# Tuning a nanobody against a helical face of a Gluconacetobacter histidine kinase

An arginine stands out near one end of this site on a Gluconacetobacter histidine kinase, among helices that mix hydrophobic and charged side chains. Nothing here is measured in the lab: structures and binding effects are all computed.

Target sequence: MTDKTESNDAESSAGAHRTRRVLHDVRGLLSPAVLMADKLTTHPDPQVRDAAECILNAVEQAVGRLKDLVPQPEPG

Starting nanobody: QVQLVESGGGSVQAGGSLRLSCAASGSISDFIVMGWYRQAPGKQRELVAAIDDNGNTDYADFVKGRFTISRDNAKNTVYLQMNSLKPEDTAVYYCKAYKLFSSPDSSESRYWGQGTQVTVSS

Folding the sequences together gives this model.
């Protein structure tokens, strides 16, 4: 009766590589949305500016959560 | 530290052309969106053109096909080709960049250049 997580070390290196690739892909998918939202941050209507900032902050937080999945490097 | 440096501004007669350049101190592939804004005296800063890292572009209505934005990742530079210039295009032109991932030594997402003056005389 043994539950083991010993595969984590090999998956940690592969997981970090896969996570960086996924982040790259997600960034490319979000690019048009960021283009439009960033443009709106200088819109004359303050309600439009506030909405644009909300969108950009949400994108930054979502991508930041994906980066938290990157495993720490193993000690030497 | 990321820095954006504009160049290519100057004085030109109406109908003339100028090409603005914005060189980044880091790789522009780190910037998901780059663009050009302008501000004339007494007016709000307004979008002129923007380009993302997929090549999608957006232009202000007043551009009406006269300007073209492009990026050259090999030269770490974004360009604004300005043709058929009019006196109302007179303004300080600013480069802006948006970086989605912050590096460990920077938390800023948005960067502005110092601006370059464009003056169009009739």
């Amino acid at each position: 009766m043994t539950d083991k997580t010993e595969s984590n070390d090999a998956e940690s290196s592969a997981g970090a590589h896969r996570t960086r690739r996924v982040l790259h892909d997600v960034r490319g998918l979000l690019s048009p949305a960021v283009l439009m939202a960033d443009k709106l941050t200088t819109h004359p209507d303050p309600q439009v500016r506030d909405a644009a900032e909300c969108i950009l902050n949400a994108v930054e937080q979502a991508v930041g959560r994906l980066k938290d999945l990157v495993p720490q490097p193993e000690p030497g | 530290q990321v820095q954006l440096v504009e160049s290519g501004g100057g004085s030109v007669q109406a109908g003339g052309s100028l090409r603005l350049s914005c060189a980044a101190s880091g790789s522009i592939s780190d910037f998901i969106v780059m663009g050009w804004y302008r501000q004339a005296p007494g007016k709000q800063r307004e979008l002129v053109a923007a380009i993302d890292d997929n090549g999608n572009t957006d232009y202000a209505d007043f551009v009406k096909g006269r300007f073209t934005i492009s990026r050259d990742n090999a030269k770490n530079t974004v360009y604004l080709q300005m043709n058929s210039l009019k006196p109302e295009d007179t303004a300080v032109y600013y480069c802006k960049a948006y970086k989605l991932f912050s590096s460990p030594d920077s938390s800023e997402s948005r960067y502005w250049g110092q601006g370059t003056q464009v003056t169009v005389s009739s």

Numbering runs sequentially along each chain, without an antibody scheme. Each round mutates the current lead, initially the starting nanobody, and is judged against it.

## Around the target's R27, S31 and E60

Round 1, S29A/Y98E, is a predicted loss. In CDR1, S29 hydrogen bonds through its backbone to target R27, while CDR3's Y98 rests against target V34, L56 and E60 and hydrogen bonds to E60. The mutant has no reliable pose, but a glutamate facing that acid plausibly repels it.

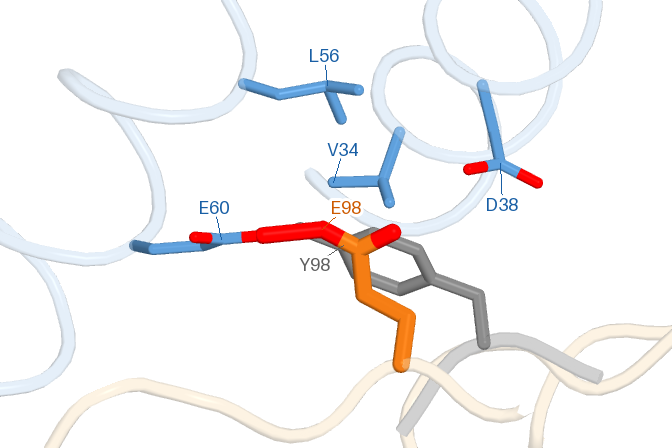
Y98E near target V34, D38, L56 and E60, with the old side chain gray, the new one orange and the target blue. Each close-up shows one of several predicted models, with close polar atoms joined by dashes; some don't hold up in repeat predictions, and the text doesn't count them.

Round 2 tries D52Q/D58R in CDR2 and is computed to be unfavorable. D52 hydrogen bonds to target S31, and D58 forms a salt bridge with target K39. The new placement is uncertain, though arginine would confront K39 with like charge.

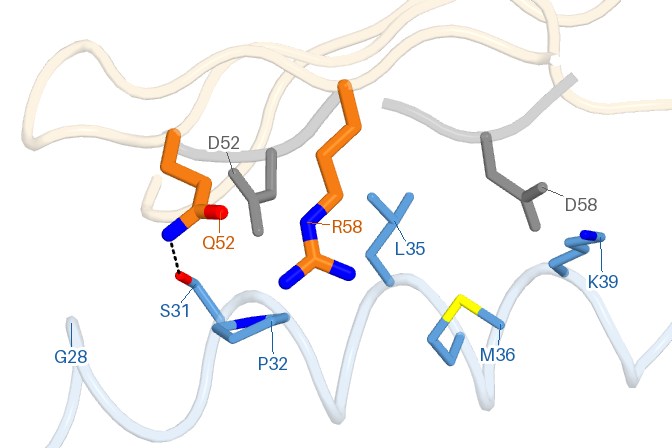
D52Q/D58R near target S31, L35 and K39.

With D53T/L100H, round 3 is expected to be a much weaker binder. CDR2's D53 pairs with target R27 and hydrogen bonds to S31; CDR3's L100 lies against target R27, V59, E60 and V63. No dependable pose emerges, and either the missing charge or the more polar ring could be responsible.

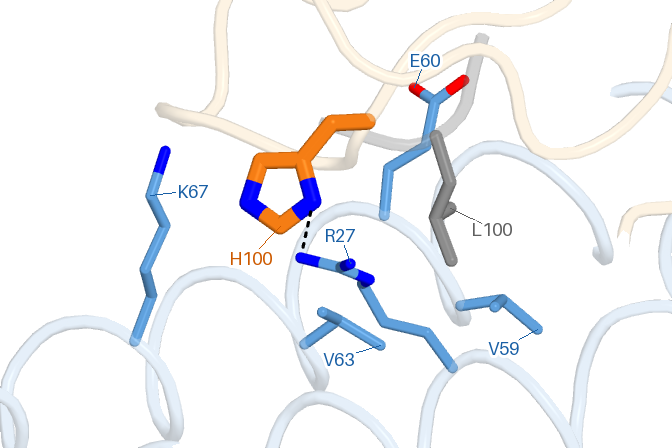
L100H near target R27, V59, E60 and V63.

Round 4, D30Y/D52W, brings a large predicted loss. CDR1's D30 only grazes target R27, whereas D52 sits right against target S31. Tryptophan may be too bulky there, although the mutant cannot be placed well enough to tell.

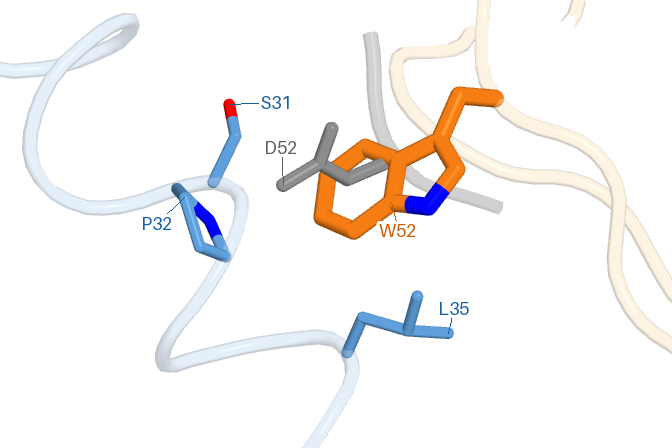
D52W near target S31, P32 and L35.

## CDR3 and the target's acidic patch

Round 5 puts S102P/S109T into CDR3 and is computed to be favorable. T109 keeps serine's hydrogen bond to target E60 and adds packing against it, and the nanobody's R110 gains a salt bridge to E60. Position 102 goes from brushing target K67 to no consistent contact, so proline may help, if at all, by stiffening the loop. This becomes the current lead.

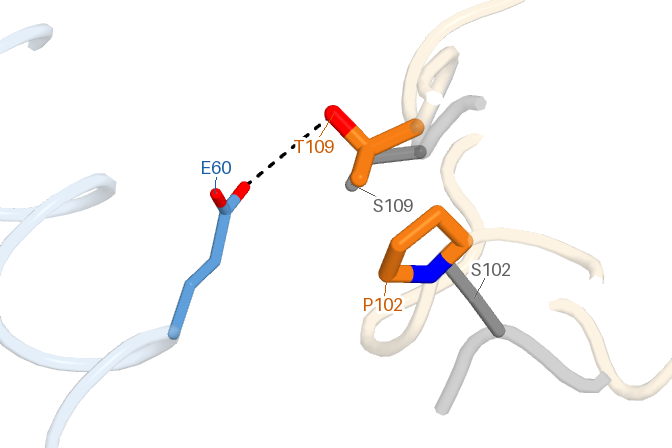
S109T/S102P with target E60.

D52N/Y98R, in round 6, is expected to be a stronger binder. N52 retains the hydrogen bond to target S31 and adds one to its backbone. R98 gives up tyrosine's contact with target V34 but forms salt bridges with both D38 and E60, a natural fit for a long cation between acids. Both mutations carry forward, their separate contributions unknown.

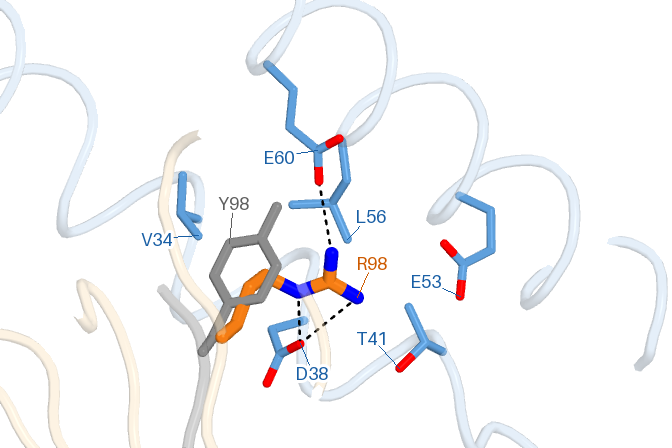
Y98R near target D38, L56 and E60.

Round 7, D30H/R110K, leaves predicted binding essentially unchanged. The nanobody's H30 gains a backbone hydrogen bond to target R27, and K110 bridges to target E53 as arginine does, suggesting that either cation can serve. The current lead stays.

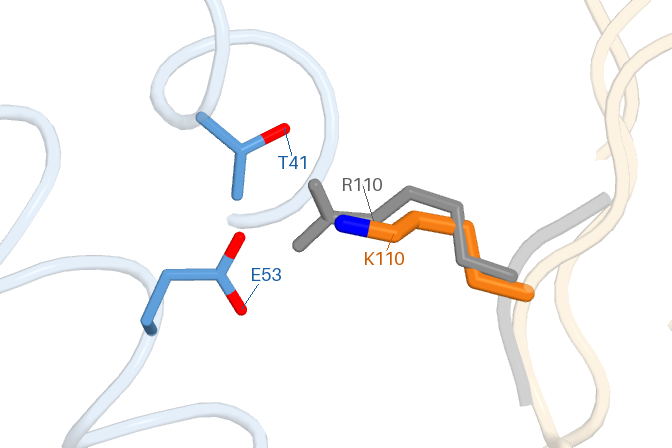
R110K near target T41 and E53.

## CDR1 and CDR2 along the target's H24 to L35

Round 8 introduces D30W/A50Y and is computed to be strongly unfavorable. The original residues make only glancing contact, D30 with target R27 and CDR2's A50 with target L35. Two large rings may crowd the interface, but there is no trustworthy pose to confirm it.

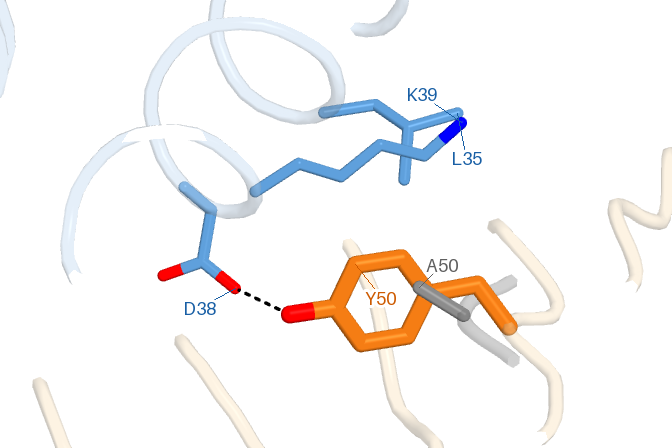
A50Y near target L35, D38 and K39.

A predicted gain follows from D30T/N54R in round 9. T30 makes a backbone hydrogen bond to target R27 as the nanobody's S29 loses its own, and CDR1's I32 picks up packing against R27. In CDR2, the longer R54 reaches the backbone of target H24, where asparagine binds that of G28. The pair joins the current lead.

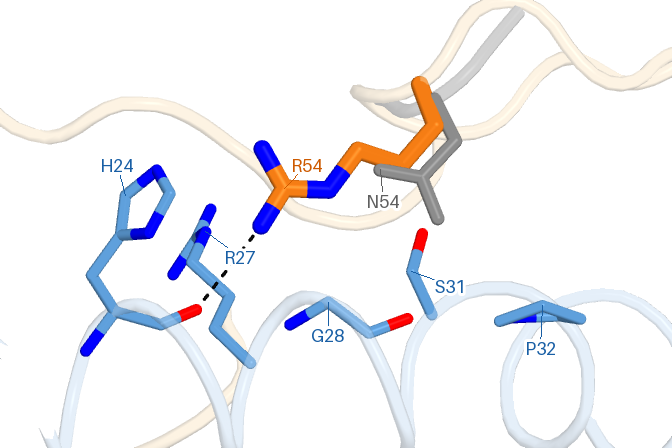
N54R near target H24, R27 and G28.

## The S31 pocket edge, the acids and the V63 patch

Round 10, N52Q/R98M, is expected to be a far weaker binder. Methionine cannot replace R98's salt bridges to target D38 and E60, and glutamine may overshoot N52's hydrogen bonds to target S31. With the pose unresolved, both remain inferences.

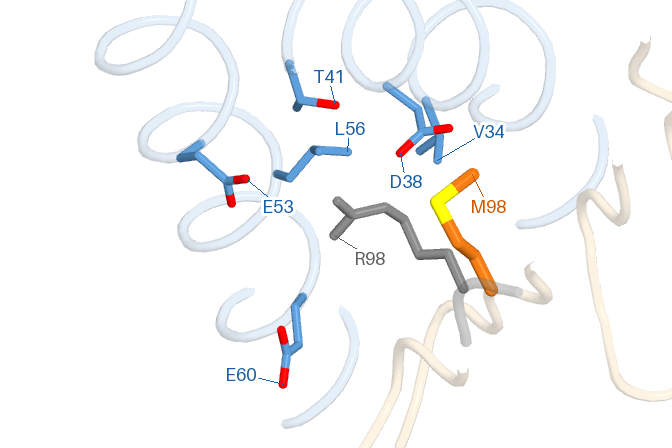
R98M near target D38, L56 and E60.

For round 11, R54T/L100V, the result is a predicted loss. T54 gives up the bond to target H24 and merely skims S31, while V100 still meets target R27 and V63. The nanobody's I32 and N52 also lose some packing, so the shorter side chains may loosen the fit.

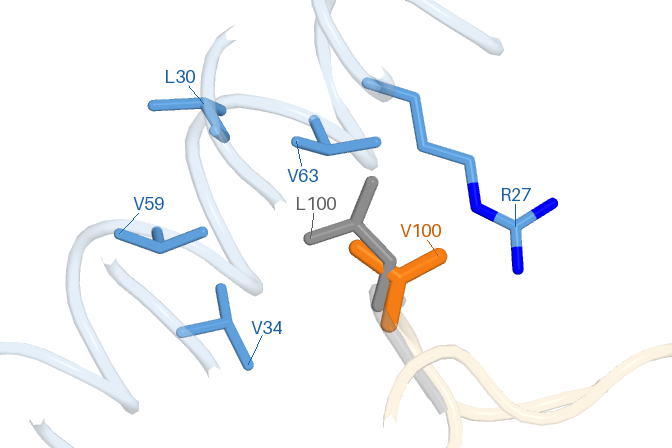
L100V near target R27, V59 and V63.

Round 12, V33F/L100D, is computed to be very unfavorable. CDR1's F33 touches the same target V34, L35 and D38 as valine, and D100 gains a salt bridge to target R27. Although framework Y37 adds hydrogen bonds to target D38, the nanobody's T30 and N52 each lose one. The ring may displace those loops, or a carboxylate may sit poorly against hydrophobic target V63.

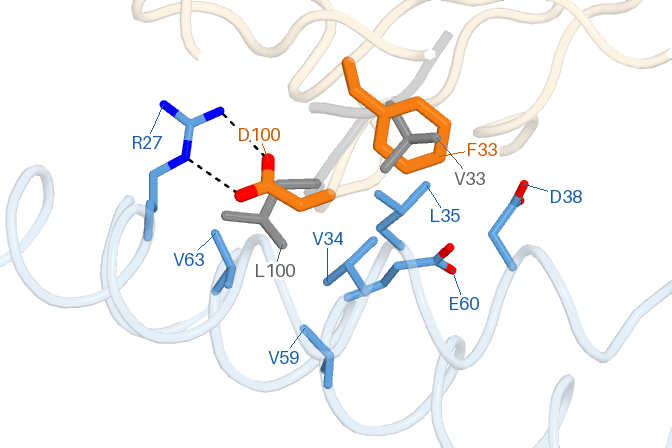
L100D/V33F near target R27, V34, L35 and V63.

I32K/N56E gives round 13 a steep predicted loss. Isoleucine covers target R27, S31 and V34; lysine hydrogen bonds to S31 but abandons V34 and brings positive charge close to R27. CDR2's position 56 stays peripheral, and the nanobody's T30 and N52 each lose a hydrogen bond. Repulsion is a likely contributor.

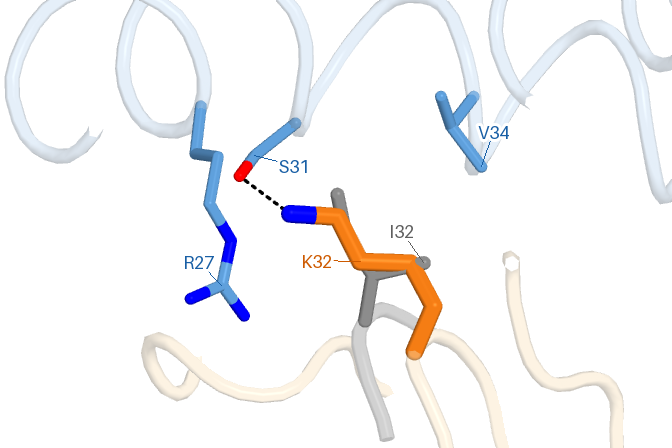
I32K near target R27, S31 and V34.

Round 14 makes the reversions T30D/R98Y and is expected to be a weaker binder. D30 loses the backbone bond to target R27. Y98 regains contact with target V34, but one hydrogen bond to E60 replaces two salt bridges, which suggests that charge matters more than aromatic packing here.

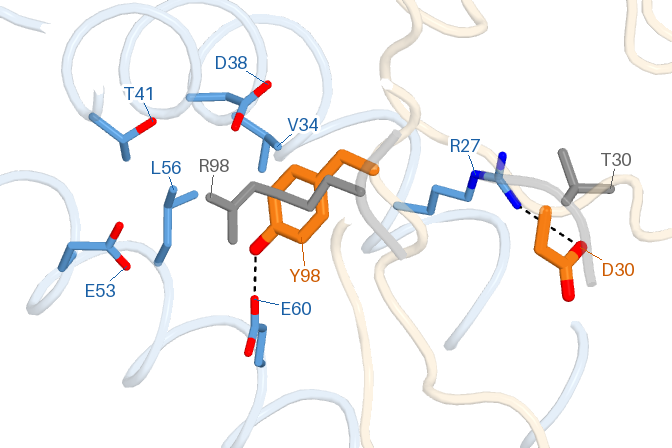
R98Y/T30D near target R27, V34, D38 and E60.

In round 15, R54N/R98H is computed to be markedly unfavorable. N54 switches from the backbone of target H24 back to G28. H98 hydrogen bonds to target D38 and E60, but a mostly neutral histidine probably cannot match arginine's ion pairs.

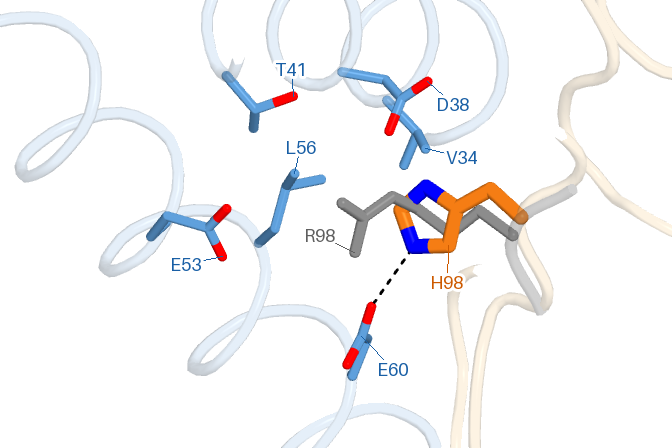
R98H near target D38, L56 and E60.

Round 16, T30D/L100K, produces a large predicted loss. D30 has no lasting target contact, and K100 trades leucine's packing on target R27 and V63 for like charge beside R27. The nanobody's D53 also loses its salt bridge to R27, perhaps because the lysine disturbs that arginine.

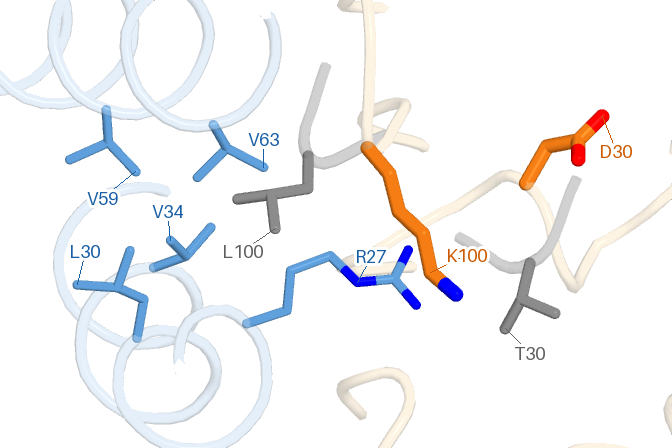
L100K/T30D near target R27, V59 and V63.

## What the target wants

The best design is the round 9 lead, carrying D30T/D52N/N54R/Y98R/S102P/S109T. It is expected to be a much stronger binder than the start, with moderate confidence in the modelled interface.

Final nanobody: QVQLVESGGGSVQAGGSLRLSCAASGSISTFIVMGWYRQAPGKQRELVAAINDRGNTDYADFVKGRFTISRDNAKNTVYLQMNSLKPEDTAVYYCKARKLFPSPDSSETRYWGQGTQVTVSS

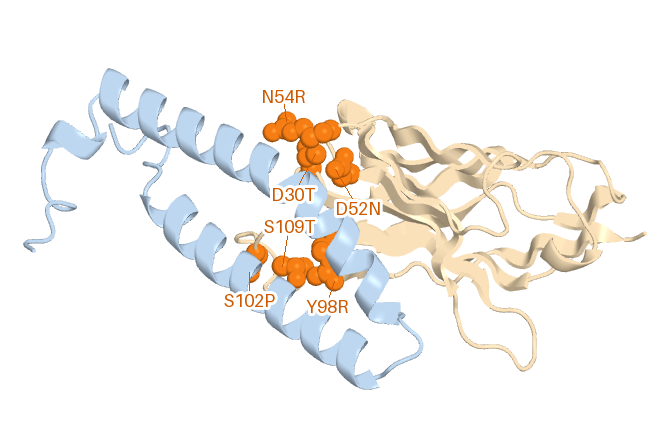
The final complex, with the target pale blue, the nanobody pale orange and mutated side chains as orange spheres.

Because mutations come in pairs, single-position preferences are inferences. The predictions favor cations facing the target's acids: nanobody R98 between D38 and E60, K96 at D38, and arginine or lysine at 110 near E53, with T109 also bonding to E60. Target R27 and K39 take acidic partners, D53 and D58.

Along the target's H24 to S31, the models favor nanobody T30 at R27, a compact N52 at S31 and a long R54 reaching H24. Nanobody I32, V33, L100 and F101 supply hydrophobic cover over target V34, L35 and V63.

The predictions argue against lysine at nanobody positions 32 or 100, an acid at 100, losing the positive charge at 98, and larger side chains at 33, 50 or 52.